A binder for this site has to satisfy two kinds of chemistry at once: oily side chains that need covering, and charged groups and exposed backbone that need polar partners when water is displaced. The target is the biopolymer transporter ExbD from Chloroflexota, possibly a single domain of it, and the binder is a nanobody.

Target sequence: MMSNNPDDFRIQSFDTPKLYELRVDGRLGRESASWFEDMTLTVDESTSPVQTVIQGHIRDEAALYGLISRIRDLGLTLLSVNRVEKEEDS

Starting nanobody: QVQLQESGGGLVQPGGSLRLSCAASGSIFTIGLMGWYRQTPGNQRELVATIFNSGSIDYADSLKGRFTISRENAENTVYLQMNSLKPEDTAIYYCKYLLRLGDNYYENYWGQGTQVTVSS

This is the structural model for those sequences.
Amino acid sequence: MMSNNPDDFRIQSFDTPKLYELRVDGRLGRESASWFEDMTLTVDESTSPVQTVIQGHIRDEAALYGLISRIRDLGLTLLSVNRVEKEEDS
Amino acid sequence: QVQLQESGGGLVQPGGSLRLSCAASGSIFTIGLMGWYRQTPGNQRELVATIFNSGSIDYADSLKGRFTISRENAENTVYLQMNSLKPEDTAIYYCKYLLRLGDNYYENYWGQGTQVTVSS
Repeated sequence: MMSNNPDDFRIQSFDTPKLYELRVDGRLGRESASWFEDMTLTVDESTSPVQTVIQGHIRDEAALYGLISRIRDLGLTLLSVNRVEKEEDS
Repeated sequence: QVQLQESGGGLVQPGGSLRLSCAASGSIFTIGLMGWYRQTPGNQRELVATIFNSGSIDYADSLKGRFTISRENAENTVYLQMNSLKPEDTAIYYCKYLLRLGDNYYENYWGQGTQVTVSS
């Protein structure tokens, strides 16, 4: 039988949304969040030059590429795309 | 330093047509998008159509086929051609631009709105 130990391996029985962090160059205000379905925008002032962090759960690979395409459509410079394994509230 | 100038609204009979325009002027590095929204009293602004920097276009599903967004890049102008107008299209129409200013600073700009009224 397969292991039921939650620490060994997580079995993906559905396309469970995954938390992603995308970073773009520059300051993009919160009003622009509407272009990035269900994502949160935060300006990271700790970087030089400043970056905007676009973070949220993405339901599948097609949605991820759609988000990346939106960044390109807006003429933004994409700096990074990372899948994040943080599940804490803060 | 940026100014938006809307025009083309007014009163029209059902089945008629109007063409809205919105020109942006000022110190603009890049246009991220140009778009049209509309608003009826007591409701949130709803998206009508957007044309992105890339040239990609999105329409609200219910308006596809009747409304056409286009642009003239040399004049930083966006247009909305509205055909087969219905009384439910009565609203204030706003243009919206996402503009890149210097130092990679992106700002959203809204027009002051132009009234479109469809009634007999």

All structures and binding outcomes here come from computation, not experiment. Numbering runs sequentially along each chain rather than following an antibody scheme. Every substitution is in the binder, and each design is compared with the parent, the best design so far, which changes only where stated.

## Design 1

Q: L98, in CDR3, rests against target L28. Would L98V make the predicted complex more or less stable?

A: Much less stable. The model cannot place the binder reliably. Valine may be too short to reach the target's hydrophobic surface.

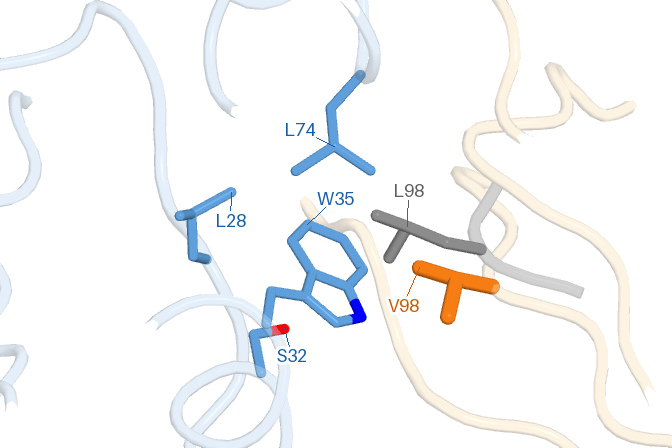
L98V near target L28, W35 and L74, with the old side chain gray, the new one orange and target residues blue. In every panel, a dashed line is a polar contact in that particular model; the text counts only contacts that most of the models share.

## Design 2

Q: N53 and Y106 make backbone hydrogen bonds to target D73 and R27, respectively, and N108 bonds to target S32. Is the N53K, Y106Q, N108T variant predicted to be a stronger or weaker binder than the parent?

A: A far weaker one. No dependable pose emerges, and the three substitutions cannot be judged separately.

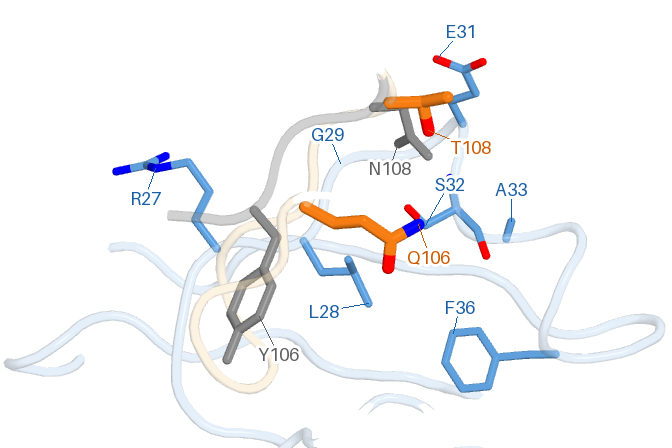
Y106Q and N108T, laid onto the parent's pose, near target R27, L28, E31 and S32.

## Design 3

Q: S54, in CDR2, hydrogen-bonds to target D73, both backbone to backbone and through a side chain. What is the predicted effect of S54V on binding?

A: Strongly negative. The binder's placement becomes uncertain. Valine probably suits this spot poorly because it adds bulk and offers the aspartate no hydroxyl.

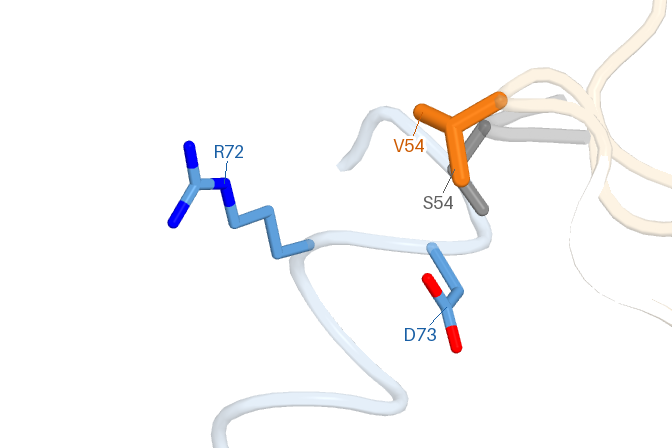
S54V, laid onto the parent's pose, beside target R72 and D73.

## Design 4

Q: F52, in CDR2, lies against target W35, R70, D73 and L74. With F52V, would predicted binding get stronger?

A: No, it would weaken sharply, with no trustworthy pose. A small branched side chain presumably cannot span the surface that the ring covers.

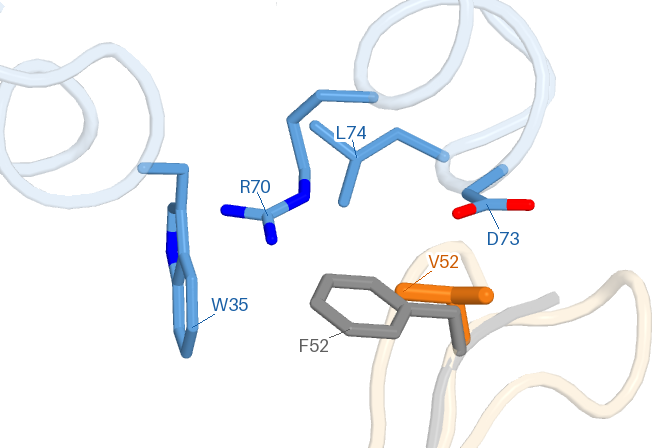
F52V, laid onto the parent's pose, near target W35, R70, D73 and L74.

## Design 5

Q: Would F52L, replacing that same ring, make the modelled complex more or less stable?

A: Less stable. L52 touches only target D73. Y106 gains a backbone bond to target G29, but T50, S56 and L98 lose contacts. Hydrophobicity alone seems insufficient without the ring's breadth.

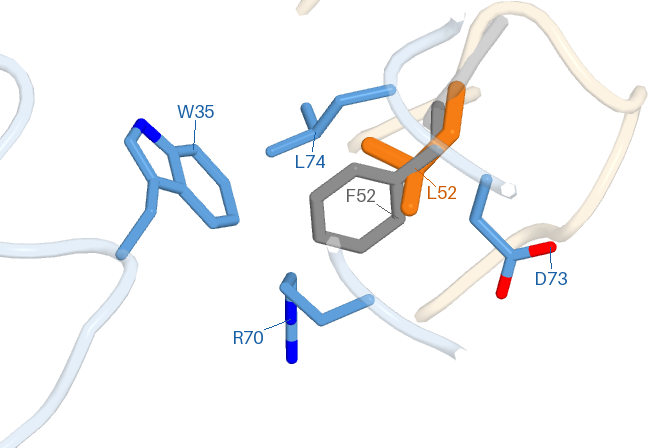
F52L near target W35, R70, D73 and L74.

## Design 6

Q: S54 bonds to target D73, Y105 leans on target R27, and N108 contacts target E31 and S32. Do S54N, Y105D and N108P together give a stronger or weaker predicted binder?

A: A much weaker one. The model finds no convincing arrangement, so contacts cannot show which substitution is responsible.

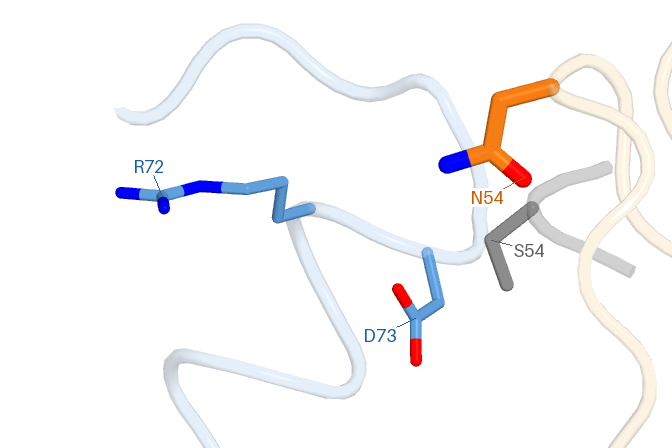
S54N beside target R72 and D73.

## Design 7

Q: L33, in CDR1, touches target W35 and L74. What is the computed effect of L33I on binding?

A: Negative. I33 touches the same residues, so the contacts do not explain the loss. Branching nearer the backbone may alter the fit.

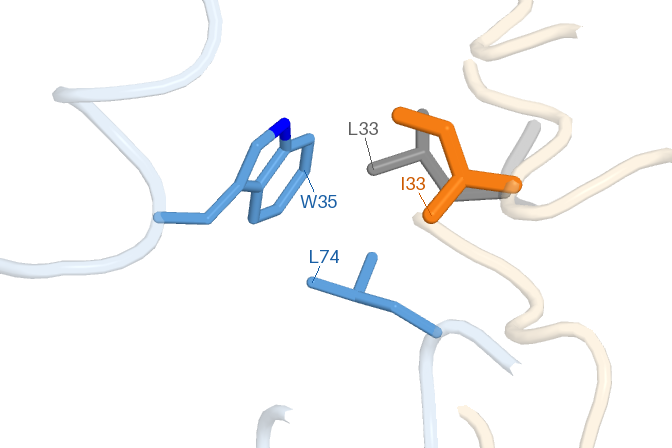
L33I near target W35 and L74.

## Design 8

Q: Binder G32, in CDR1, only grazes target D73 and L74. With G32N, would predicted binding get stronger?

A: Yes, it would get stronger. N32 hydrogen-bonds to the backbone of target L74, probably satisfying a polar group that glycine leaves unpartnered. This design becomes the parent.

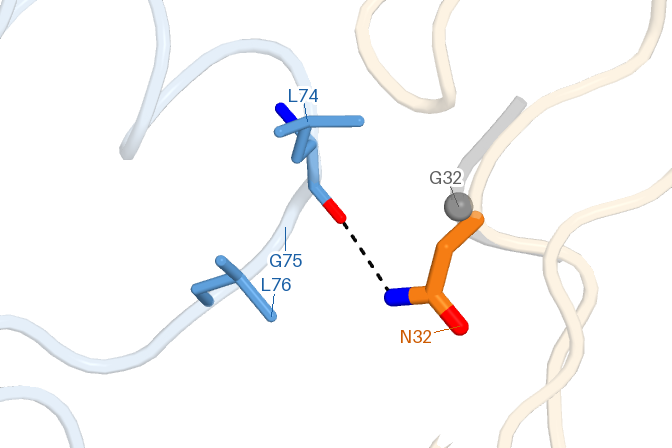
G32N near target L74, G75 and L76.

## Design 9

Q: N32 bonds to target L74, L33 touches target W35 and L74, and N108 bonds to target S32. Would N32P, L33V and N108S make the predicted complex more or less stable?

A: About equally stable. P32 rests on L74 without the hydrogen bond, V33 keeps both contacts, and S108 adds a bond to W35. K96 gains target contacts while F52 and N53 lose some, so the changes may cancel.

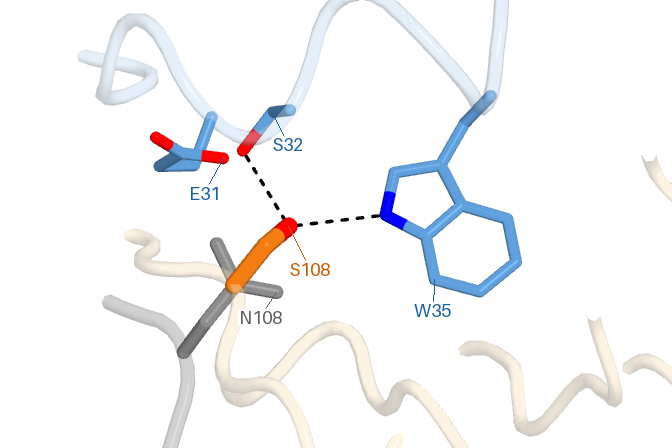
N108S near target E31, S32 and W35.

## Design 10

Q: Y105, in CDR3, leans on target R27. Is the Y105S variant expected to be a stronger or weaker binder than the parent?

A: A stronger one, and it becomes the parent. S105 still touches R27, so the contacts leave the gain unexplained. A ring appears to be optional here.

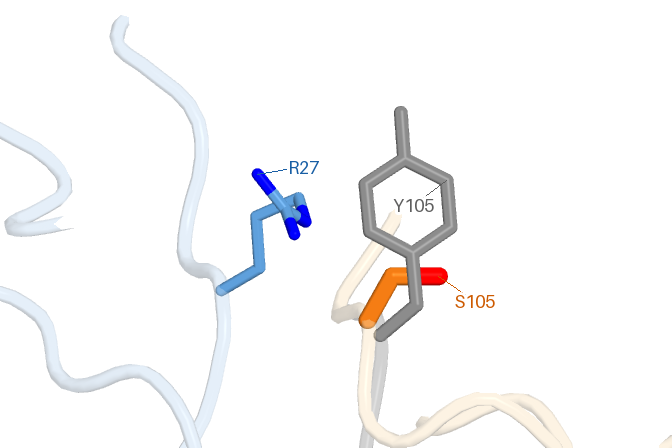
Y105S beside target R27.

## Design 11

Q: I31, in CDR1, has no lasting contact with the target. What is the predicted effect of I31V on binding?

A: Neutral. V31 also stays clear of the target, so the missing carbon probably matters little.

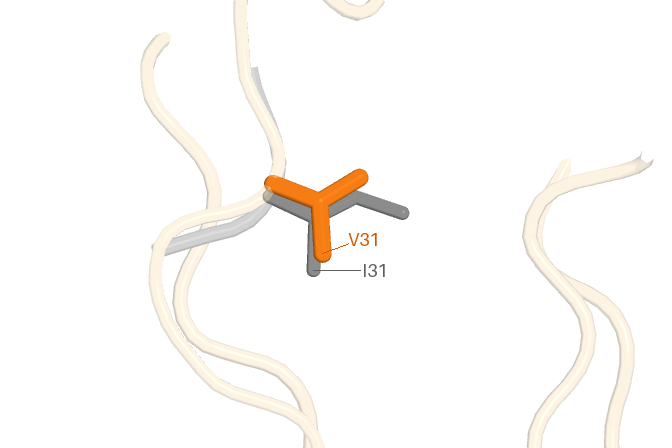
I31V, with no target residue close enough to draw.

## Design 12

Q: S54 and S56 bond to target D73, and S105 touches target R27. With S54R, S56K and S105E, would predicted binding get stronger?

A: No, it would weaken. K56 forms a salt bridge with D73, and E105 with R27. However, R54 loses serine's bonds and approaches target R72, while K56 nears target R70. Repulsion and lost hydrogen bonds may outweigh the new pairs.

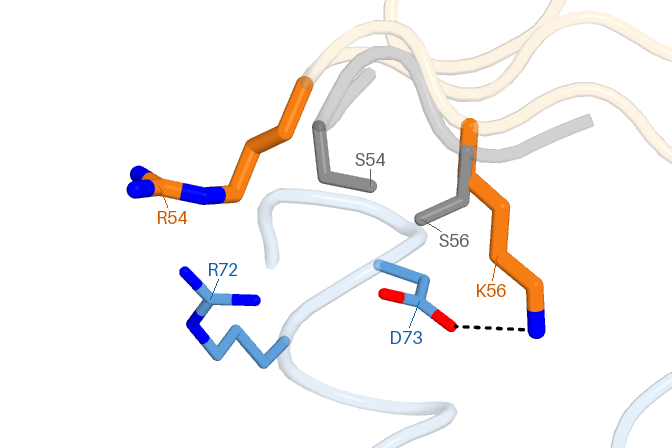
S54R and S56K near target R72 and D73.

## Design 13

Q: F52 covers target W35, R70, D73 and L74, while D58 and R100 merely brush target R70 and D25, respectively. Would F52P, D58G and R100T make the modelled complex more or less stable?

A: Far less stable. P52 keeps only D73, G58 and T100 make no lasting contact, and N53 and S54 lose interactions. New contacts with W35 elsewhere do not compensate. Losing the ring is a plausible cause, given designs 4 and 5, but is not isolated here.

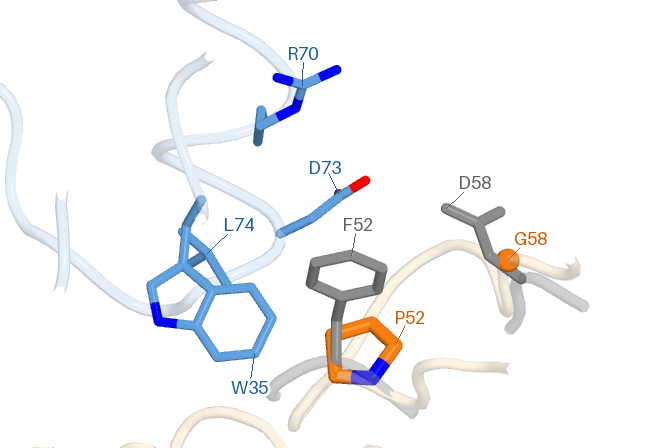
F52P and D58G near target W35, R70, D73 and L74.

## Design 14

Q: N53 makes a backbone bond to target D73 and touches target L74 and G75. Is the N53L variant a stronger or weaker predicted binder?

A: Neither; it is predicted to bind equivalently. L53 loses the L74 and G75 contacts but keeps the backbone bond, which may be what matters most here.

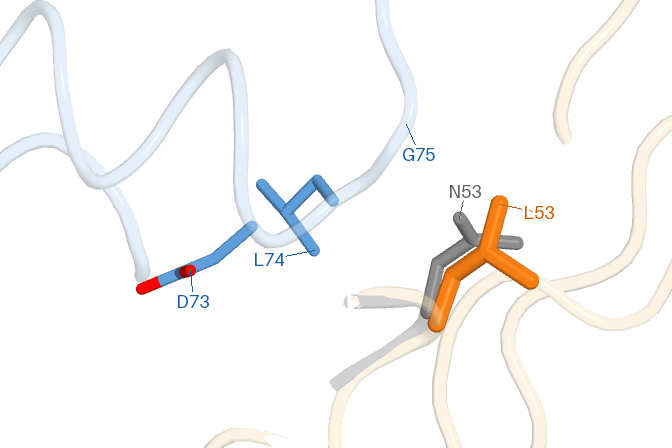
N53L near target D73, L74 and G75.

## Design 15

Q: In this parent, L98 only skims target L28, S32 and L74. What is the computed effect of L98R on binding?

A: Strongly negative. R98 forms a salt bridge with target E31 and bonds to target S32 and L74, but the binder shifts. N32 trades its L74 bond for one to D73, L33 leaves L74, and N53 loses its backbone bond. Accommodating a charge beside this hydrophobic patch likely disrupts the wider fit.

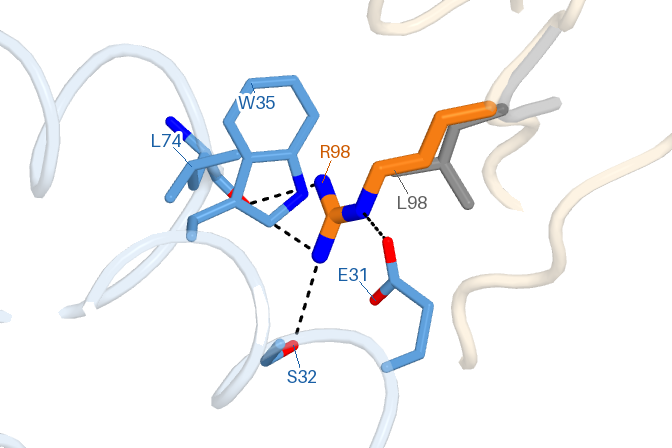
L98R near target E31, S32, W35 and L74, with the parent laid onto the new pose.

## Design 16

Q: Y106 lies against target G26, L28 and L76 and makes a backbone bond to target R27. With Y106Q alone, would predicted binding get stronger?

A: No, it would weaken greatly. Q106 keeps the backbone bond and L76 but loses G26 and L28, and CDR2 contacts slip too. The ring's coverage of the leucines seems important, and its loss may also contribute to the result of design 2.

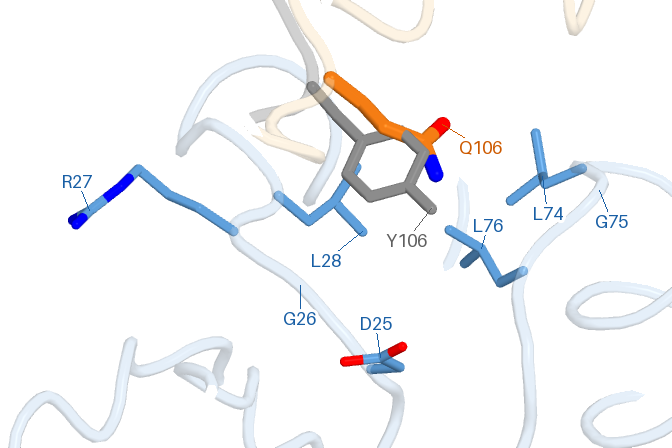
Y106Q near target G26, R27, L28 and L76.

## Design 17

Q: S105 touches target R27. Would S105P make the predicted complex more or less stable?

A: Much less stable. P105 still touches R27, but the pose moves, N104 loses its bonds to target D25 and R27, and N108 its bond to target S32. Proline probably restricts the backbone shape that CDR3 needs to pair with the target loop.

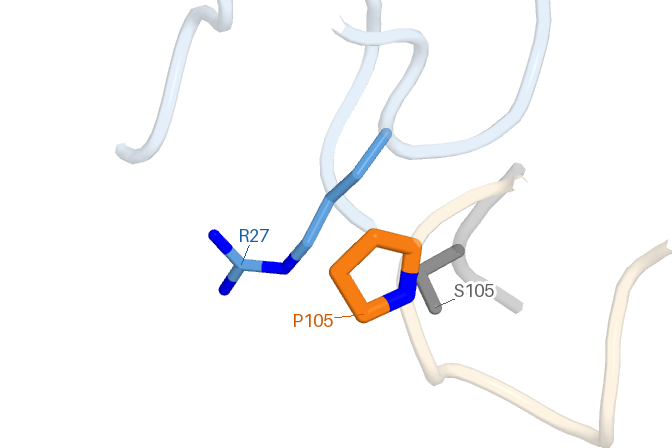
S105P beside target R27.

## Design 18

Q: M34 has no lasting target contact, L98 skims target L28, S32 and L74, and S105 touches target R27. Do M34S, L98F and S105Y give a stronger or weaker predicted binder?

A: A stronger one, and all three are carried forward. F98 meets target W35, L74 and L76, Y105 touches R27 and G29, and binder S34 stays off the target. Y106 gains a backbone bond to G29, while F52 loses W35 and R70. Filling the hydrophobic patch is a plausible explanation, though no substitution can be credited alone.

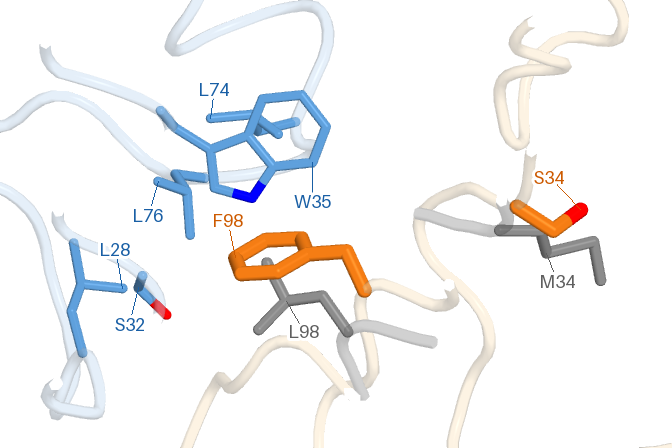
L98F and M34S near target L28, W35, L74 and L76.

## What the predictions favor

Design 18 is the best overall, with a confidently modelled interface and far better predicted binding than the start. It carries G32N, M34S and L98F, and position 105 is tyrosine again.

Final nanobody: QVQLQESGGGLVQPGGSLRLSCAASGSIFTINLSGWYRQTPGNQRELVATIFNSGSIDYADSLKGRFTISRENAENTVYLQMNSLKPEDTAIYYCKYFLRLGDNYYENYWGQGTQVTVSS

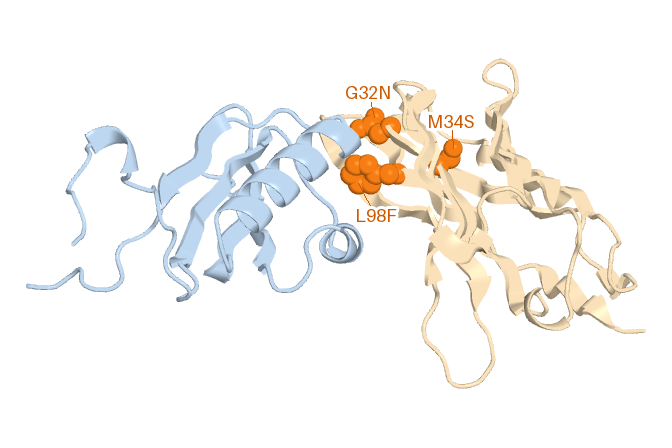
The final complex, with the target pale blue, the binder pale orange and side chains that differ from the start as orange spheres.

The predictions favor broad hydrophobic coverage of target L28, W35, L74 and L76, supplied by binder L33, F98 and Y106. They also favor phenylalanine at binder position 52, although it touches only target D73 in the final model.

Around that patch, they favor hydrogen bonds to the target's backbone. Binder N32 reaches target L74, N104 and Y106 pair with the loop at target R27 and G29, and E107 and N108 engage the helix around target E31. Serine remains the preferred residue at binder position 54, while positions 31, 53 and 105 tolerate some change.

The models disfavor smaller side chains at 52, 98 and 106, isoleucine at 33, valine at 54 and proline at 105. They also caution against arginine at 98 and positive charges near target R70 and R72: every design that adds a salt bridge is predicted to bind more weakly than its parent.